# A minibinder for a MerR family transcriptional regulator from Bacillales

Target sequence: MKRISQRRVSHLIESLRDKKVMMIGTVAEITGLSERQIRYYEQKQLIFPFRTATGNRKYSFSDIEKLIEIAEKVEEGVRTSEILEDLNRAERSSISNKELIQGQINSHFRQSGRK

Starting binder: MEDEEEAAIKKAIKKVARAALELLAQLGKEDGGSPDPVEVFEEFFRLFIRIARRLMRRFRRRRRRRRDD

The two are predicted to dock like this:
Amino acid sequence: MKRISQRRVSHLIESLRDKKVMMIGTVAEITGLSERQIRYYEQKQLIFPFRTATGNRKYSFSDIEKLIEIAEKVEEGVRTSEILEDLNRAERSSISNKELIQGQINSHFRQSGRK
Amino acid sequence: MEDEEEAAIKKAIKKVARAALELLAQLGKEDGGSPDPVEVFEEFFRLFIRIARRLMRRFRRRRRRRRDD
Repeated sequence: MKRISQRRVSHLIESLRDKKVMMIGTVAEITGLSERQIRYYEQKQLIFPFRTATGNRKYSFSDIEKLIEIAEKVEEGVRTSEILEDLNRAERSSISNKELIQGQINSHFRQSGRK
Repeated sequence: MEDEEEAAIKKAIKKVARAALELLAQLGKEDGGSPDPVEVFEEFFRLFIRIARRLMRRFRRRRRRRRDD
């Protein structure tokens, strides 16, 4: 019984971390990144902000952690393609049956690699 | 510029903490059983430290460039 309660509490805490609540300006202040850098990392598919009806981007606490990790790796000279692979691997281990979406992304990259 | 560095770090941490506390209050209303605030704080504490380290590193790099080290 106690184990079940702790598992539910951990799930709620993780749900809290994934809620999209912060605007790009706040995220820039927190991470020390420019808004341009944050948009670039979205363009590279390293993060997936929520878009409001007015087009504003909203970020979660998990997104902040990803952005800090991305920025640190870029400053160390790691290529964004390698960072993307690392994030996809971690996301794949936490997502049970969302393989179809990841498979489509991976197939698209292979076809794009012919260019 | 040390006061501006501290203010920026404090402001960033306050924004994260405010957002987390607002969501915690929302969970308490919706579910009738809110998470233990200590556990929520512990989970976010690692993020606060990481944010502080990130911003301190950036401010140190900016100071070195001004001084032409």

Every structure and binding outcome here is a computed prediction, and none has been measured.

## The binder helices around target I30

With A12N, the binder is predicted to bind the target less readily. Binder A12, in helix 1, rests against target I30, and with asparagine there the complex cannot be modelled reliably. A larger, polar side chain probably fits poorly against this hydrophobic residue.

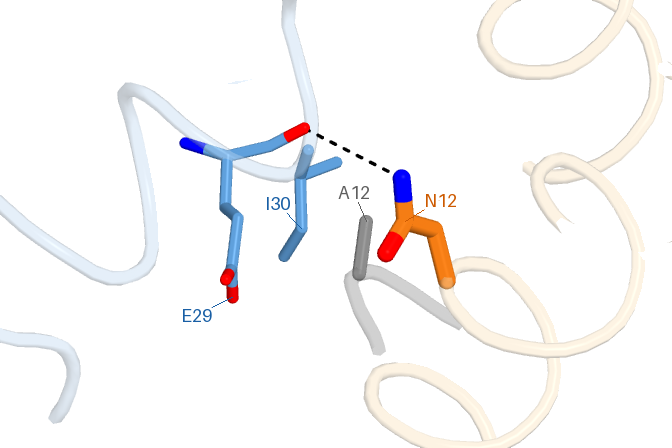
A12N near target E29 and I30, with the old side chain gray, the new one orange and target residues blue. Each close-up shows one of several predicted models, with close polar atoms joined by dashes; some don't hold up in repeat predictions, and the text doesn't count them.

The I51V mutant is predicted to be on par with the starting design, which remains the best design so far. Binder position 51, in helix 2, reaches target I30 with either side chain, so the methyl group that valine lacks seems dispensable.

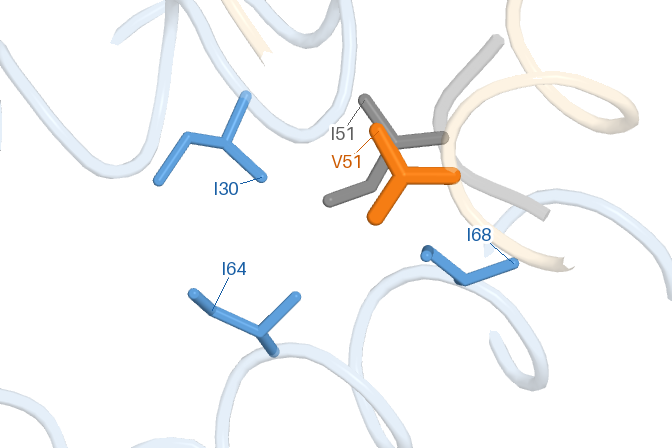
I51V with target I30, I64 and I68.

In the prediction, A12N+V16L looks like a worse binder than the starting design. Binder A12 originally meets target I30, and binder V16 meets target I30 and F61, but the mutant has no dependable placement. A12N does the same alone, so this says little about V16L.

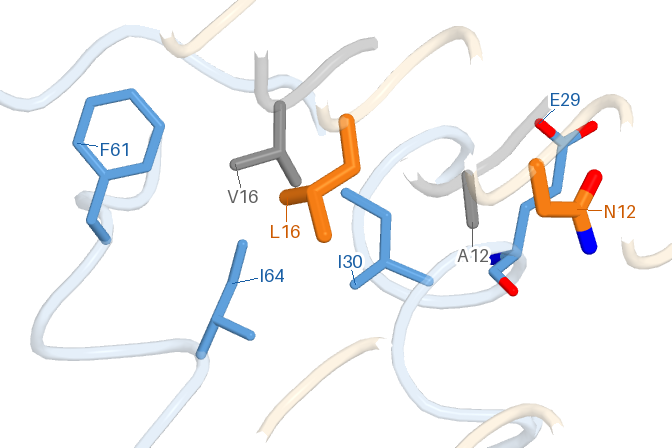
A12N+V16L laid onto the earlier pose, with target E29, I30, F61 and I64.

The predicted affinity of A12M falls below that of the starting design. The alanine's contact with target I30 again gives way to an uncertain pose. Since hydrophobic methionine fares poorly just as polar asparagine does, size is the likelier problem at binder position 12.

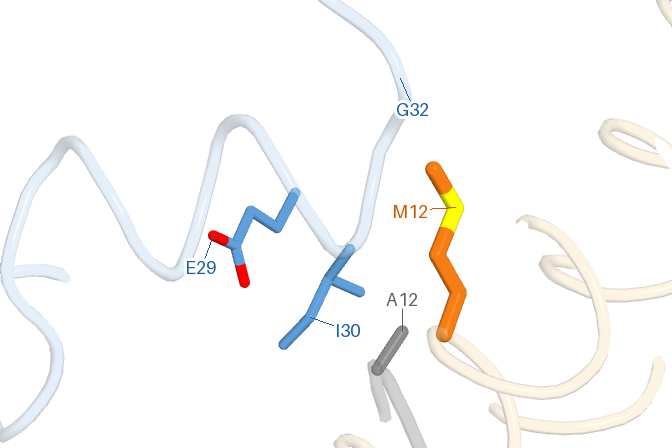
A12M with target E29, I30 and G32.

The complex formed with V16L+R54L is expected to be about as tight as the starting one. Binder L16 keeps the valine's contacts with target I30 and F61. In helix 2, binder R54 touches target I68, hydrogen-bonds to the backbone of target T31 and forms a salt bridge with target E75. Leucine gives up both polar links and lies against target E65 and I68.

The binder shifts, gaining a salt bridge from its R50 to target E65 and losing one from its K11 to target E29. Gains and losses may cancel, and neither swap is kept.

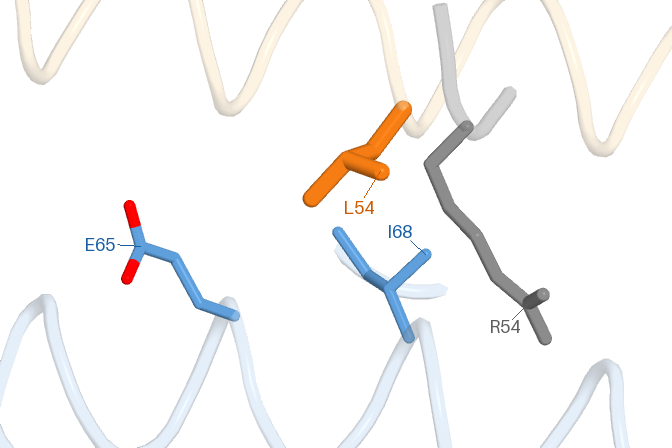
R54L with target E65 and I68, the old binder laid onto the new pose.

The affinity of L55F is estimated to be higher than that of the starting design. Binder L55, in helix 2, only grazes target residues E29 to G32, whereas phenylalanine settles against target I30 and G32. The larger ring probably fills space that leucine leaves open. L55F becomes the best design so far.

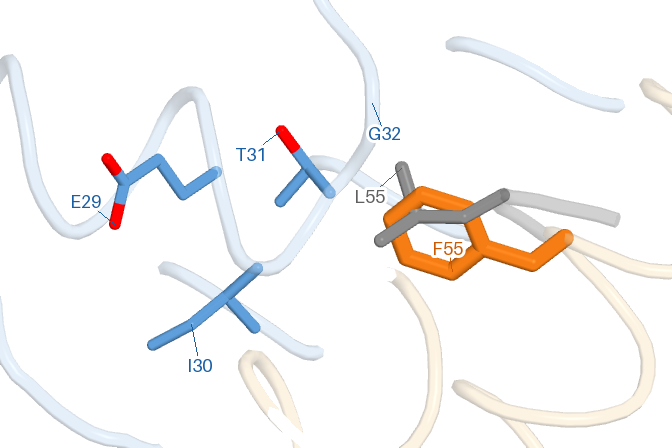
L55F with target E29, I30, T31 and G32.

## Helix 2 and the helix 1 residue L21

With L47I+F55L, the binder is predicted to bind less readily than the best design so far. Binder position 47 stays on target F61 but trades target E65 for R17. Back as leucine, binder position 55 only brushes target I30 and T31, and binder I51 moves from target I30 to I64. Losing the ring's packing could explain the drop, though L47I may contribute.

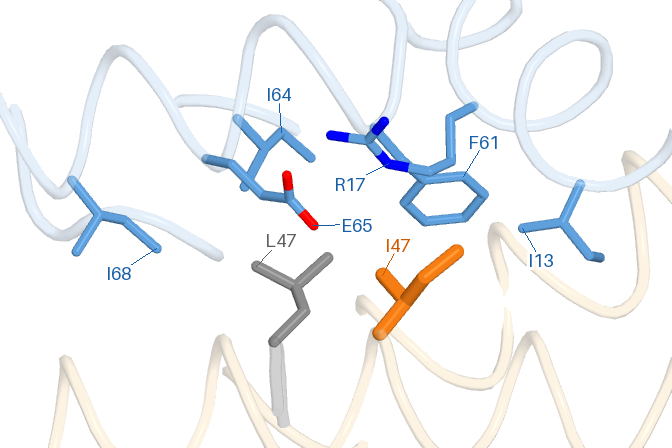
L47I with target R17, F61, E65 and neighbouring residues.

L21D+R54L is predicted to bind more loosely than the best design so far. Binder position 21, in helix 1, has no lasting target contact as either residue. Binder L54 touches target I68 and A71 but lacks the arginine's links to target T31 and E75. This mutant alone cannot show which swap is responsible.

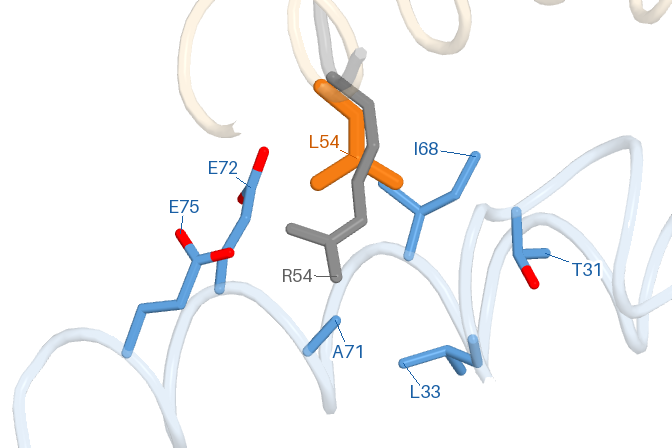
R54L with target T31, I68, A71, E75 and neighbouring residues.

Taken alone, L21D also looks like a worse binder than the best design so far in the prediction, so it could account for the previous result. Neither side chain holds a target contact, leaving no direct explanation. Aspartate is a poor helix former and may unsettle the binder's own fold.

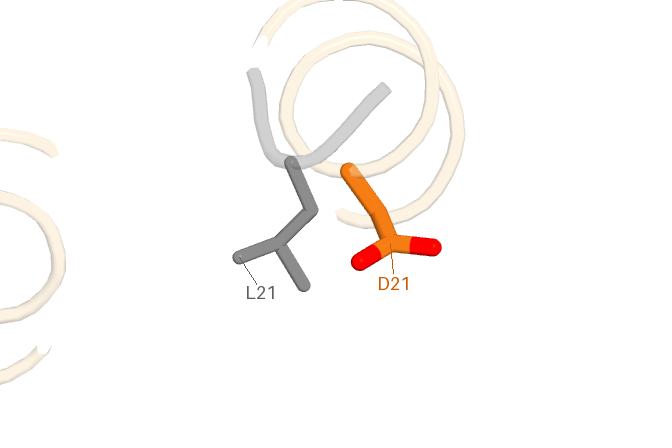
L21D, with no target residue close enough to draw.

The predicted affinity of L47I+R54L+F55L rises far above that of the best design so far. The binder adopts a shifted pose, with its I47 against target R17 and F61. Binder L54 gives up the arginine's links to target T31 and E75 and lies across target E65, I68 and E69. Binder position 55 leaves target I30 and G32 for I68. Binder I51 moves from target I30 to I64, and binder R50 gains a salt bridge with target E65.

The only difference from L47I+F55L is R54L, so that swap matters greatly in this setting, although it brought no predicted gain alongside V16L or L21D. A plausible reading is that the two leucines together cover hydrophobic target I68 once helix 2 has moved. All three swaps are carried forward, which restores the original leucine at binder position 55.

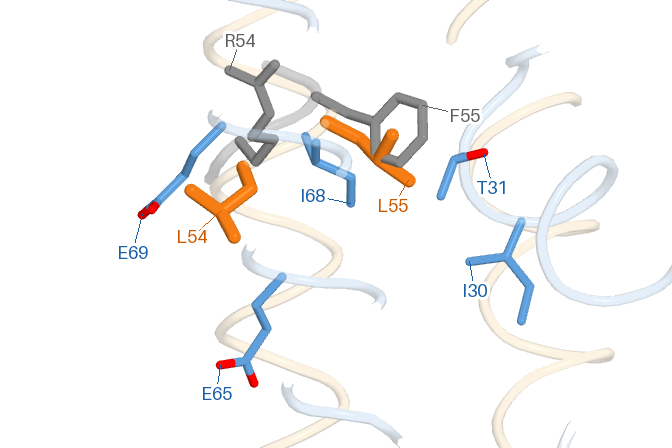
R54L and F55L with target I30, T31, E65, I68 and E69, the old binder laid onto the new pose.

## The connecting loop and helix 2

The complex formed with P35L+I51M+R62H is expected to be far looser than with the best design so far. Binder P35, in the loop between the helices, has no stable target contact, while leucine there reaches target L12. Binder M51 adds target F61 and E65 to the isoleucine's contact with I64. Binder H62, shorter and mostly uncharged, loses the arginine's salt bridge with target E75.

Binder F44 also comes off target F61, and binder L55 exchanges target I68 for I30. The new contacts may come at the cost of the surrounding fit, but no single swap can be blamed.

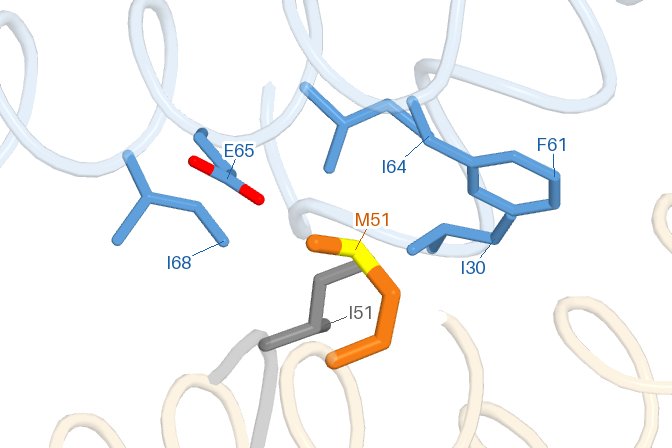
I51M with target I30, F61, I64, E65 and I68.

The affinity of S34I+I51V is estimated to be higher than that of the best design so far. Binder position 34, in the loop, makes no consistent target contact before or after. Binder V51 only skims target I64, E65 and I68, where isoleucine sat against I64. These contacts do not explain the gain. I51V made no predicted difference in the starting design, but the pose has since changed, so the credit cannot be assigned. Both swaps are kept.

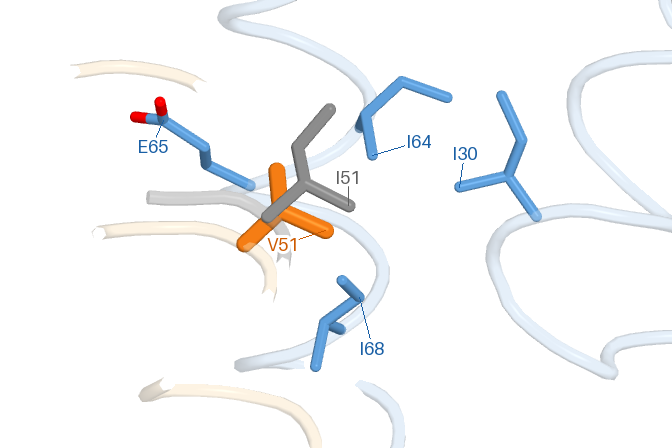
I51V with target I30, I64, E65 and I68.

With P35V, the binder is predicted to bind far less readily. In the best design so far, binder P35 touches target I13, and valine does too. The losses are distant: binder R58 no longer lies against target E75, and binder R65 loses its hydrogen bond to that residue's backbone. Proline restricts the backbone, so it may shape the loop in a way that positions all of helix 2.

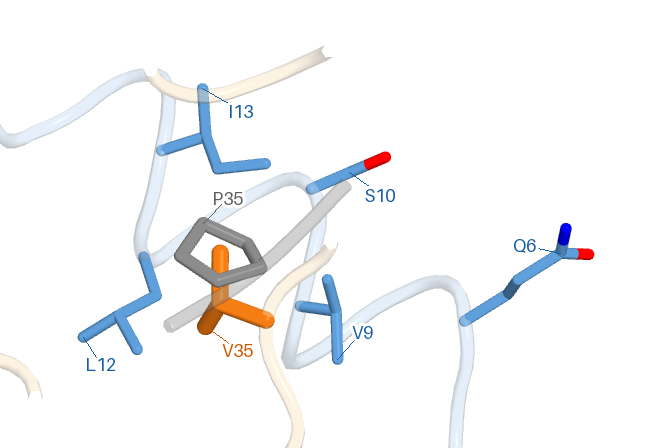
P35V with target Q6, V9, S10, L12 and I13.

## The helix surfaces and the loop

K10E+E39D is predicted to be on par with the best design so far. Binder position 10, in helix 1, holds no target contact with either charge. In helix 2, the shorter binder D39 loses the glutamate's contact with target I13, while binder E43 gains one with target L16. The lost contact seems minor or compensated, and the swaps are not kept.

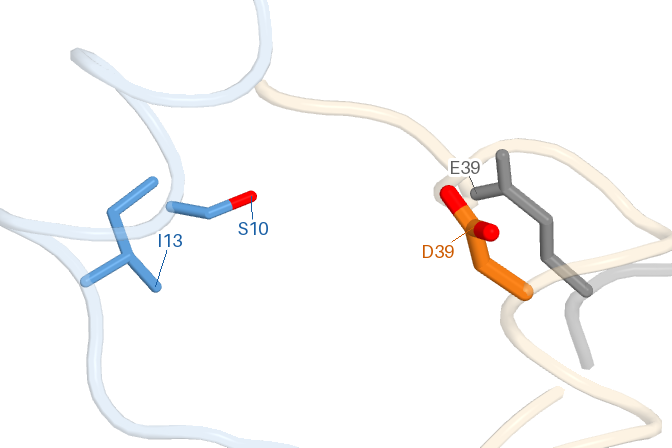
E39D with target S10 and I13.

In the prediction, K15A looks neither better nor worse than the best design so far, and it is not kept. Alanine at this helix 1 position still touches target E29 and I30 but cannot form the lysine's salt bridge with E29. Binder R18 forms one instead, which may make up for the loss.

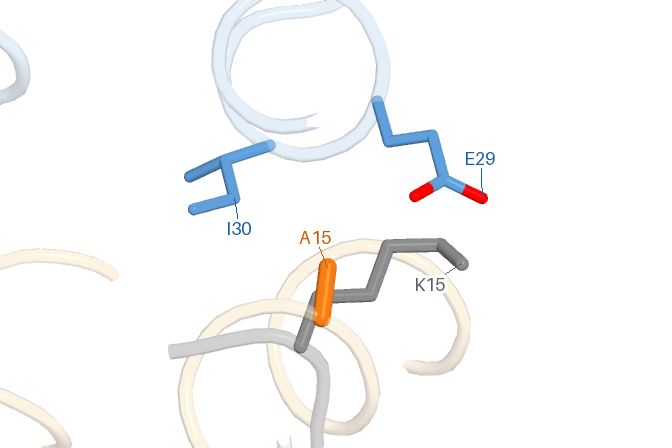
K15A with target E29 and I30.

The predicted affinity of P35V+V38E+F44R sinks far below that of the best design so far. Before the swaps, binder P35 meets target I13, binder F44 meets target F61, and binder V38 has no regular target contact. Afterwards the binder cannot be placed with any certainty. Putting charges at two hydrophobic helix 2 positions may hurt, but P35V alone already causes a large predicted drop.

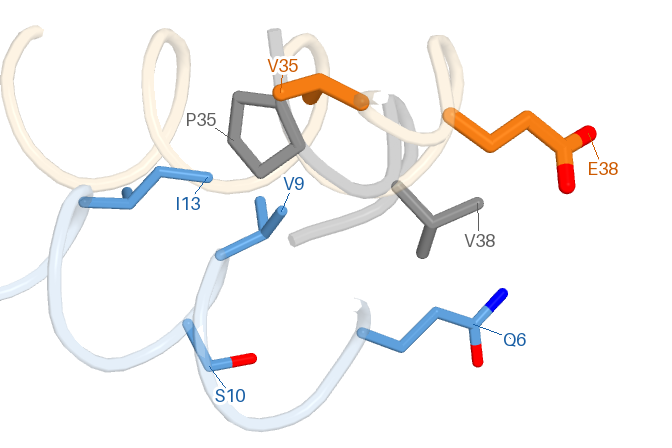
P35V and V38E with target Q6, V9, S10 and I13.

The complex formed with L27A+P35A+R58K is expected to be far looser than with the best design so far. Binder A27, in helix 1, contacts target L12 and L16, where leucine only grazed L16. Binder A35 loses the proline's contact with target I13. Binder K58 keeps the hydrogen bond to the backbone of target T31 but loses the arginine's contacts with target E72 and E75, including the E75 salt bridge. Binder R62 loses its bridge to that glutamate too. The result fits a need for the loop proline, though the other swaps may share the blame.

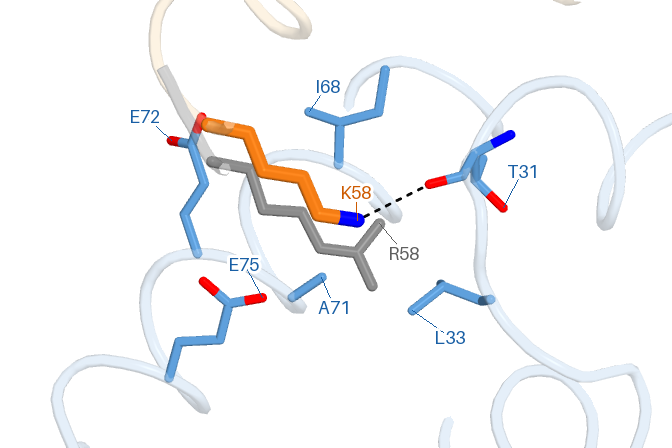
R58K with target T31, E72, E75 and neighbouring residues.

The affinity of M56D is estimated to be close to that of the best design so far, and the swap is not kept. Neither residue at this helix 2 position engages the target steadily, which probably explains why the added charge is tolerated.

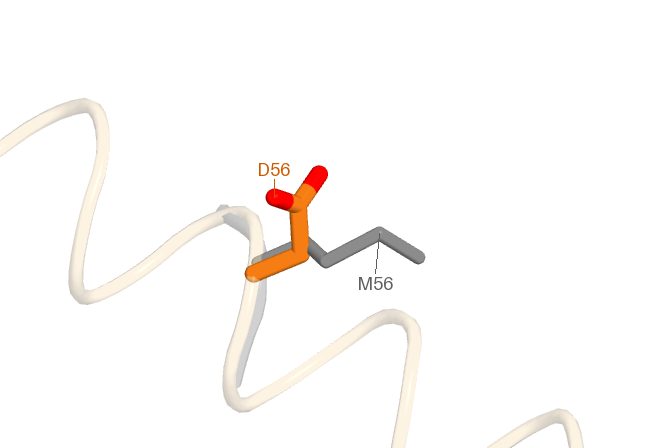
M56D, with no target residue near enough to draw.

## The whole interface

The best design overall carries S34I+L47I+I51V+R54L relative to the start. It is predicted to bind far better than the starting design, and its interface is modelled with confidence.

Final binder: MEDEEEAAIKKAIKKVARAALELLAQLGKEDGGIPDPVEVFEEFFRIFIRVARLLMRRFRRRRRRRRDD

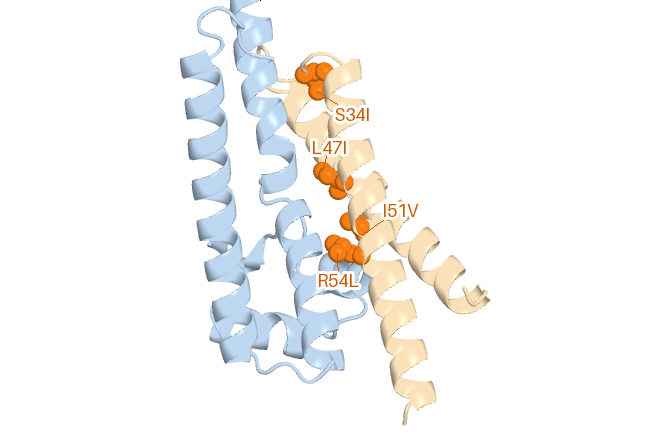
The final complex, with the target pale blue, the binder pale orange and the side chains that differ from the start as orange spheres.

The predictions favor a hydrophobic face over target I30, F61 and I68. Binder A12 and V16 cover target I30, while binder V16, A19, F44 and I47 surround target F61. Binder position 12 appears to need a small side chain, since both asparagine and methionine weaken predicted binding. Target I68 is best served by leucines at binder positions 54 and 55 in combination with I47, and valine is enough at binder position 51. Phenylalanine at binder position 55 helps in the starting pose but is absent from the best combination.

Beside this face, the favored design sets arginines against the target's glutamates: binder R50 pairs with target E69, binder R57 and R61 with target E72, and binder R58 and R62 with target E75. Mutants that replace R58 or R62 fare much worse in the predictions, though always alongside a swap of binder P35.

The predictions argue most strongly against replacing that loop proline, and also against aspartate at binder position 21. They are tolerant of the swaps tried at binder positions 10, 15, 39 and 56.